Designing a minibinder against NrdR

A phenylalanine set among methionines marks this site on NrdR, a bacterial transcriptional repressor. The binder meets it with two helices and their connecting loop. All structures and binding changes here are a computational model's predictions rather than observations.

Target sequence: MLCPNCHQNASRVIDSRPTDEGRTIRRRRECENCGYRFTTFERVEQSPLLVIKNDGTREAFSREKILNGVAAACQKRPVTSEQLNKLVDNVENRIRAKGVSEIYSKEIGELVMDQLADIDDVAYIRFASIYRQFTDMSSFMKTMEDMMDRHSKAK

Starting binder: NEEIEELKKELMAIFKIYVKPFNEYMKYLKEYLKINPDFLDADDDKDDEEKKKLIEKMNKDAEILIKLFKEMREIVKKIEEIEKELQ

Folding the sequences together gives this model.
């Protein structure tokens, strides 16, 4: 690794510590040529992932976009940012576990629905309204029936 | 059977109550979708007081609709139980 100060490829690791819940290794390095100390971060490389939108266009997968979309459905609902972040982490993990390079936004929406069903019924219905864009009572009632079926156990 | 007929009448009464909040929710949803037609492009950075009131009304209607739907499901379950006993 090139030294940031002298640009010689002669550094040694003097300390290594896991960080970011074990997802990143923070390393302190010292240049063997000039003695300059610097920090590097090592992460598992994630494969590129594209989202295929409803109009057929493709865009890069963005955790932030999913978080913003779910947060919009949860506006004025008793859903914490911890719950939202955990939901999005679970959705991302499920997507990555598929091992694909492309995923439809429709599939992302279904994964979000699986998580929301156990968090807030109103947020679930609002998200489904935006995602499925239904316009009639039959589709709306089907969405509520689907919500009841997604509950692992009704009270 | 008289019990089943009474339950069916109750089911219809709840369904009639369901119509108004459903129509209101759909009206508000149409306005919302003009701004945010895709959940991945939810650009709600504008803190519009009218939009916040719209969201509150949608939440209130959704709560009513979910409650009414749950009541209808319970009536359907009772009807199915009675029909099963009559076999």
């Amino acid at each position: 690794m090139l030294c940031p100060n002298c640009h010689q490829n002669a550094s040694r690791v003097i300390d290594s510590r896991p960080t970011d819940e074990g997802r990143t290794i923070r390393r302190r390095r010292e240049c063997e040529n000039c003695g300059y100390r610097f920090t590097t971060f090592e992460r598992v490389e994630q494969s590129p992932l594209l989202v295929i939108k409803n109009d057929g266009t493709r865009e890069a997968f963005s955790r932030e976009k999913i978080l913003n979309g779910v947060a919009a459905a949860c506006q004025k609902r008793p859903v914490t940012s911890e719950q939202l972040n955990k939901l999005v982490d679970n959705v991302e993990n499920r997507i990555r576990a598929k091992g694909v390079s492309e995923i439809y936004s429709k599939e992302i929406g279904e994964l979000v629905m699986d998580q929301l069903a156990d968090i807030d019924d109103v947020a679930y219905i609002r998200f489904a309204s935006i995602y499925r864009q239904f316009t009639d009572m039959s589709s709306f009632m089907k969405t509520m029936e689907d919500m009841m079926d997604r509950h692992s156990k009704a009270k | 059977n008289e019990e089943i007929e009474e339950l069916k009448k109750e089911l219809m009464a709840i369904f009639k109550i369901y119509v108004k909040p459903f129509n209101e929710y759909m009206k508000y949803l149409k306005e919302y979708l003009k701004i945010n037609p895709d959940f991945l492009d939810a650009d709600d950075d504008k803190d519009d007081e009218e939009k916040k009131k719209l969201i509150e009304k949608m939440n209130k209607d959704a709560e009513i609709l979910i409650k009414l739907f749950k009541e209808m499901r319970e009536i359907v379950k009772k009807i199915e139980e009675i029909e099963k006993e009559l076999q």

Each design makes substitutions in the parent sequence, meaning the best binder so far.

What comes of changing leucine 33 to phenylalanine, aspartate 44 to glycine and isoleucine 66 to arginine? Predicted affinity falls sharply, and no reliable complex emerges. Binder Ile66 had rested against the target's Asp121, Val122, Ile125 and Met147. Arginine may suit that mostly nonpolar patch poorly, though the other substitutions could contribute.

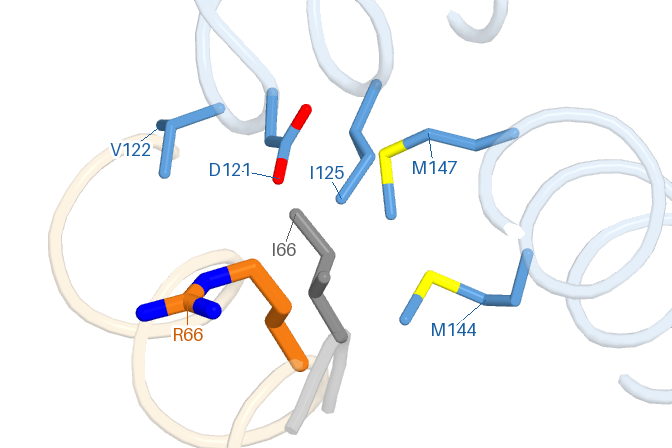
Isoleucine 66 to arginine near target Val122, Ile125 and Met147, with the old side chain gray, the new one orange and target residues blue. These views use one predicted model apiece and draw its polar contacts as dashes; the text counts only contacts that most of the models share.

How does asparagine 59 to tyrosine fare? It greatly underperforms in silico, leaving the binder's placement uncertain. From the second helix, Asn59 had hydrogen-bonded to target Arg126 and the backbone of target Gln75. A bulky ring probably cannot reproduce that arrangement.

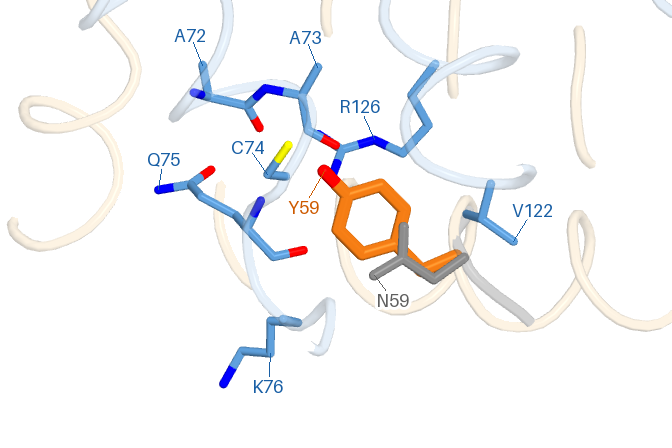
Asparagine 59 to tyrosine, overlaid on the earlier pose, with target Gln75, Val122 and Arg126.

What about leucine 65 to proline? Predicted affinity falls steeply, with no dependable binding geometry. Binder Leu65 had touched target Phe140, and proline likely sacrifices that contact while distorting the second helix.

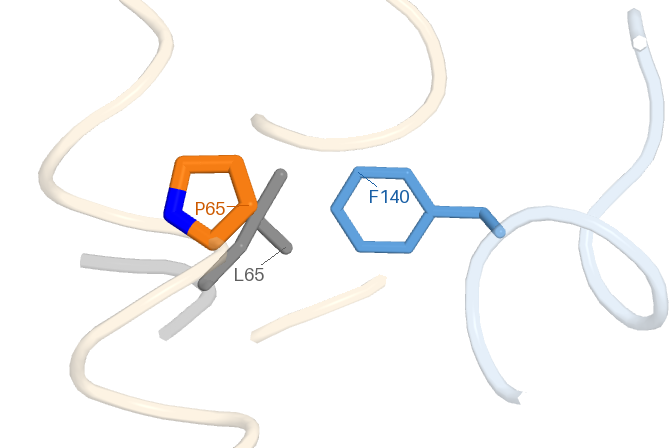
Leucine 65 to proline beside target Phe140.

What does phenylalanine 22 to leucine do in the first helix? The design underperforms in silico. Leucine still meets target Met137 and Phe140 but misses Asp136, and the binder's Tyr18 loses its packing too. The larger ring may help seat this stretch of helix.

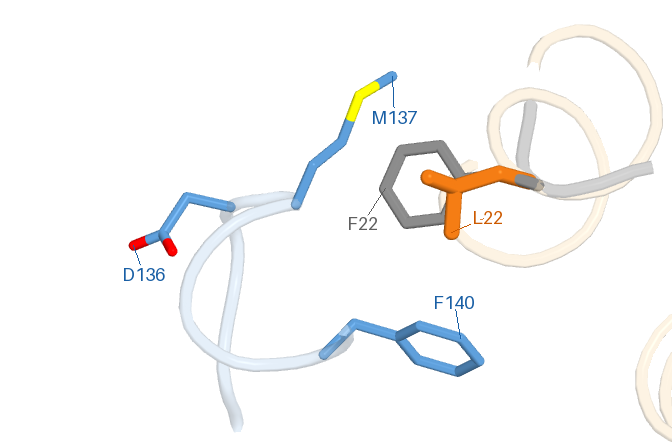
Phenylalanine 22 to leucine with target Asp136, Met137 and Phe140.

And aspartate 38 to glutamate, aspartate 41 to asparagine and arginine 73 to glycine? Predicted affinity falls. In the binder's loop, Glu38 reaches target Asn54, but Asn41 offers only a hydrogen bond to target Lys53 in place of salt bridges to Lys53 and Lys65. Binder Gly73 gives up target Glu145 and Met148. Lost charge pairing is a plausible cause, though no substitution is isolated.

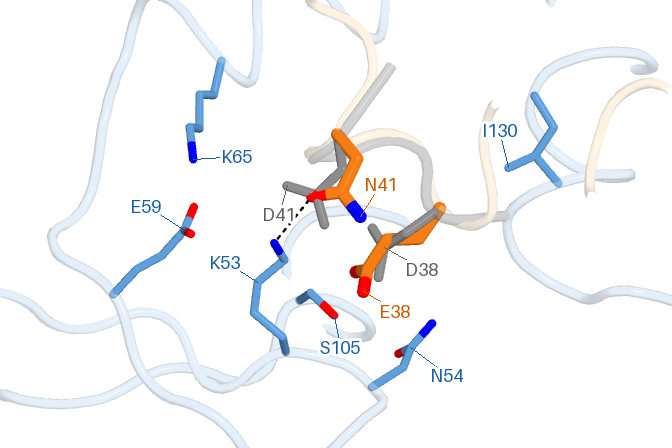
Aspartate 38 to glutamate and aspartate 41 to asparagine near target Lys53, Asn54 and Lys65.

What follows from tyrosine 18 to valine, asparagine 36 to valine and phenylalanine 69 to asparagine? This combination underperforms in silico. Binder Val18 keeps target Met137 but loses Phe140 and Met141, while binder Asn69 loses target Met141 and Glu145. Position 36 had little contact to begin with. Thinner coverage of the nonpolar surface may explain the joint result.

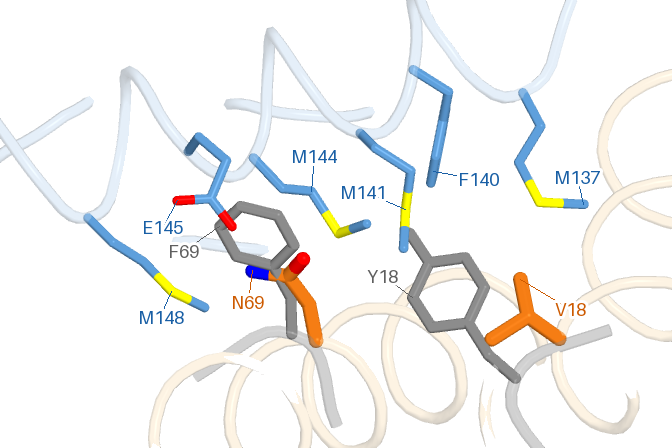
Phenylalanine 69 to asparagine and tyrosine 18 to valine with target Met137, Phe140, Met141 and Met144.

Does isoleucine 55 to leucine matter? Yes, predicted affinity falls. This second-helix residue gains a backbone hydrogen bond to target Arg126 but leaves target Gln75 and Lys76. Isoleucine's branching, closer to the backbone, seems to fit better.

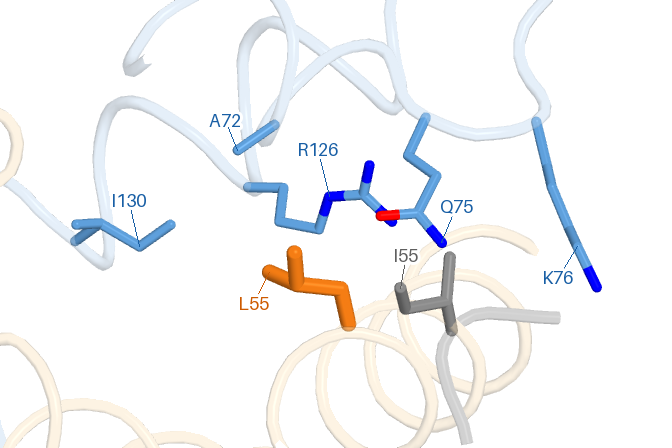
Isoleucine 55 to leucine among target Gln75, Lys76 and Arg126.

How does leucine 33 to lysine compare? It outperforms in silico and becomes the parent sequence. Near the end of the first helix, lysine lies against target Ile130 as leucine did. Its carbon chain may preserve packing while its charged tip favors water. Elsewhere binder Lys52 gains contact with target Lys76, but other contacts disappear, so the cause is unclear.

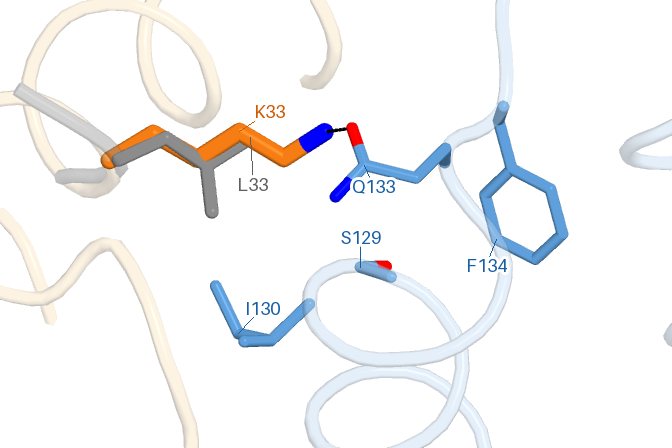
Leucine 33 to lysine near target Ser129, Ile130 and Gln133.

What happens with lysine 52 to aspartate, alanine 62 to valine and lysine 70 to arginine? Predicted affinity rises, and all three join Lys33 in the parent sequence. Along the second helix, Asp52 stays against target Lys76, Val62 reaches target Ile125 as well as Val122, and Arg70 retains the salt bridge to target Asp121. Fuller packing and less charge repulsion could both help, but the credit cannot be divided.

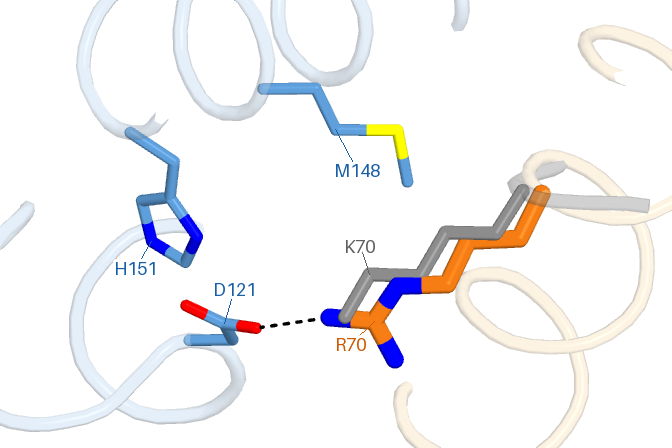
Lysine 70 to arginine with target Asp121, Met148 and His151.

And valine 62 to phenylalanine? The design underperforms badly in silico and cannot be placed with confidence. The space against target Val122 and Ile125 accommodates alanine or valine, but is probably too tight for a ring.

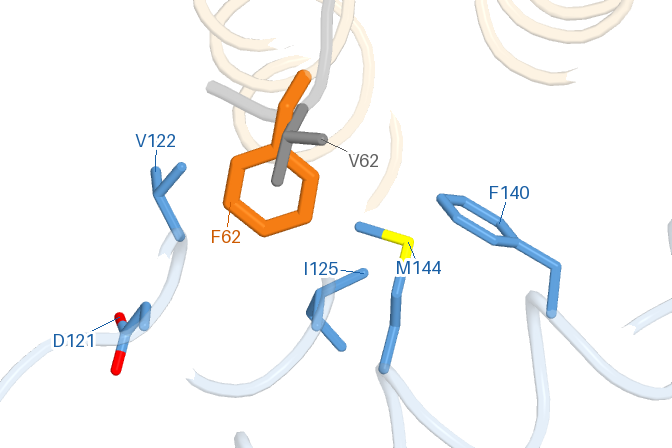
Valine 62 to phenylalanine near target Val122, Ile125 and Phe140.

What do leucine 40 to aspartate, asparagine 59 to histidine and phenylalanine 69 to leucine do together? Predicted affinity falls a long way, and the modelled complex is unreliable. The binder's loop had tucked Leu40 against target Lys53, Lys65 and Ile66. Burying a charge there, or disturbing the hydrogen bonds of binder Asn59, could be responsible.

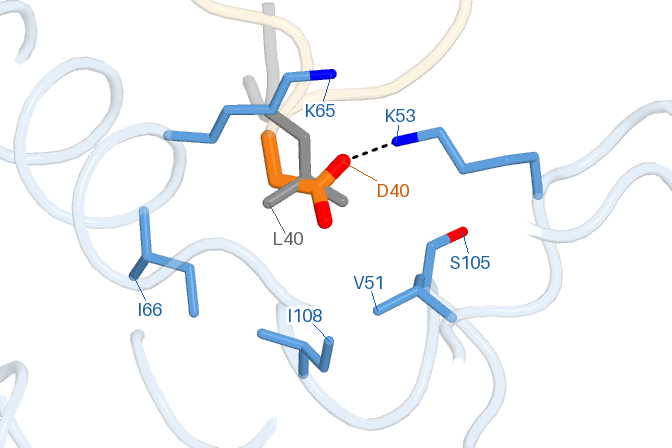
Leucine 40 to aspartate among target Lys53, Lys65 and Ile66.

How about phenylalanine 39 to methionine, glutamate 56 to methionine and asparagine 59 to tyrosine? This design underperforms by a wide margin in silico, and the binder shifts. Its residue 39 leaves the pocket around target Ile108, Phe127 and Tyr131 for Ile130 and Gln133. Residue 56 loses its salt bridge to target Lys76, and residue 59 its hydrogen bonds. Tyr59 was damaging alone, so it probably contributes.

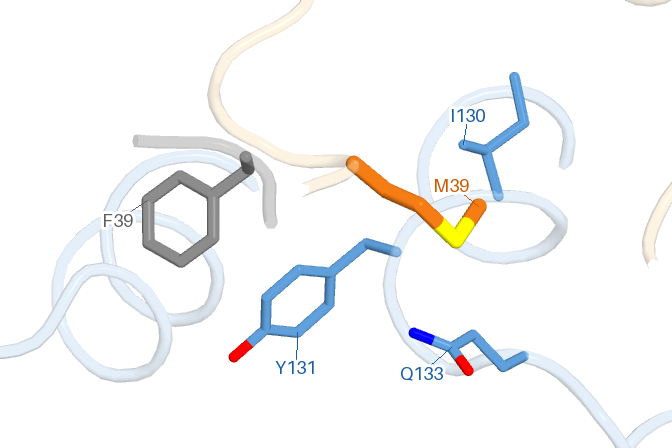
Phenylalanine 39 to methionine, with the old binder overlaid on the new pose, near target Ile130, Tyr131 and Gln133.

Where do glutamate 56 to serine, leucine 65 to phenylalanine and phenylalanine 69 to leucine lead? Predicted affinity falls sharply. Binder Ser56 cannot form the salt bridge to target Lys76, and binder Leu69 no longer reaches target Met141. The new Phe65 touches target Phe140 and Met144 as leucine did, but may crowd them. The effects are not separated.

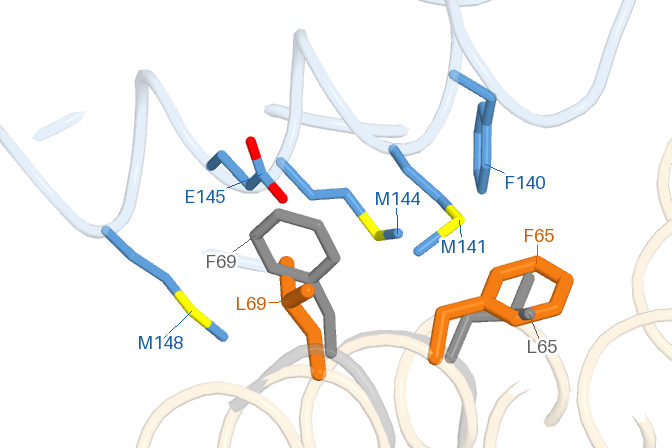
Phenylalanine 69 to leucine and leucine 65 to phenylalanine with target Phe140, Met141 and Met144.

What does phenylalanine 69 to alanine do alone? Predicted affinity is about unchanged, and the parent sequence stays. Alanine keeps target Met144 while losing Met141, Glu145 and Met148. The ring therefore appears dispensable despite its broad contact, which suggests that earlier designs altering it may have suffered from their other substitutions.

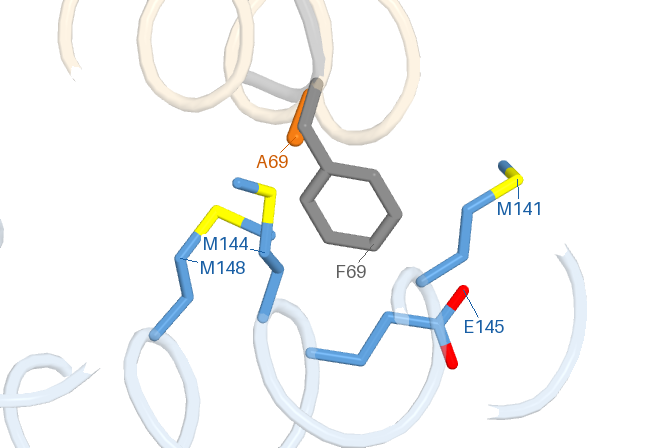
Phenylalanine 69 to alanine facing target Met141, Met144, Glu145 and Met148.

How does methionine 58 to tryptophan fare? It underperforms heavily in silico. Either side chain lies against target Arg126, but with tryptophan, binder Glu56 loses its salt bridge to target Lys76, and first-helix contacts with target Met137 and Met144 lapse. Despite new loop contacts, the large ring may wedge the second helix out of position.

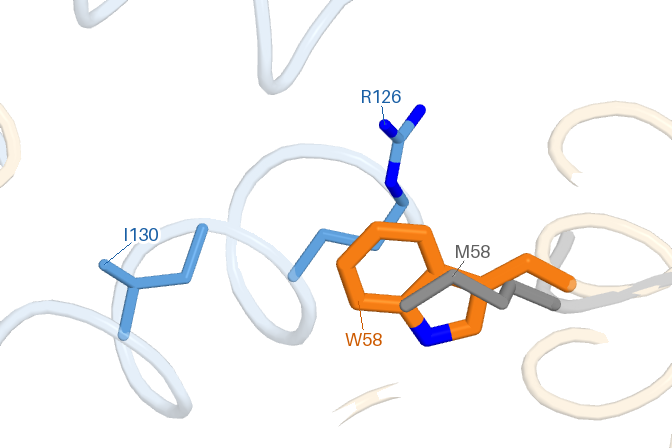
Methionine 58 to tryptophan beside target Arg126 and Ile130.

Does glutamate 2 to lysine matter? Predicted affinity holds roughly steady, and the substitution is not kept. Neither residue makes lasting contact with the target from the start of the first helix, which probably explains the tolerance.

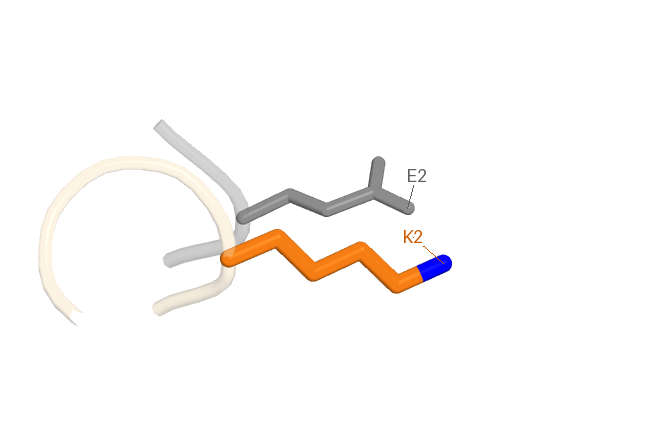
Glutamate 2 to lysine, with no target residue near enough to draw.

Which design is best overall? It carries leucine 33 to lysine, lysine 52 to aspartate, alanine 62 to valine and lysine 70 to arginine, and it far outperforms the starting binder in silico, with a confidently modelled interface.

Final binder: NEEIEELKKELMAIFKIYVKPFNEYMKYLKEYKKINPDFLDADDDKDDEEKDKLIEKMNKDVEILIKLFREMREIVKKIEEIEKELQ

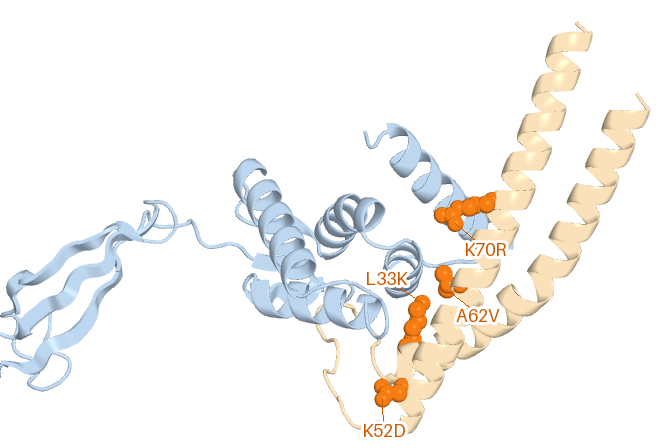
The final complex, with the target pale blue, the binder pale orange and side chains that differ from the start as orange spheres.

What does NrdR want from a binder? The predictions favor aromatic residues at binder positions 18 and 22 over target Met137 and Phe140, and lysine at 33 beside target Ile130. In the binder's loop, they favor nonpolar Phe39 and Leu40, with Asp41 facing target lysines. On its second helix, they favor Ile55, flexible Met58, hydrogen-bonding Asn59 and modestly sized aliphatic residues at 62, 65 and 66. Acidic residues at 52 and 56 complement target Lys76, and a basic one at 70 pairs with target Asp121. Many of these preferences, including all those in the loop, rest on combined substitutions and are less certain.

The predictions disfavor bulky rings at binder positions 58, 59 and 62, proline within the second helix, and probably charges on nonpolar patches. Extensive contact alone does not make a residue essential, as binder Phe69 shows.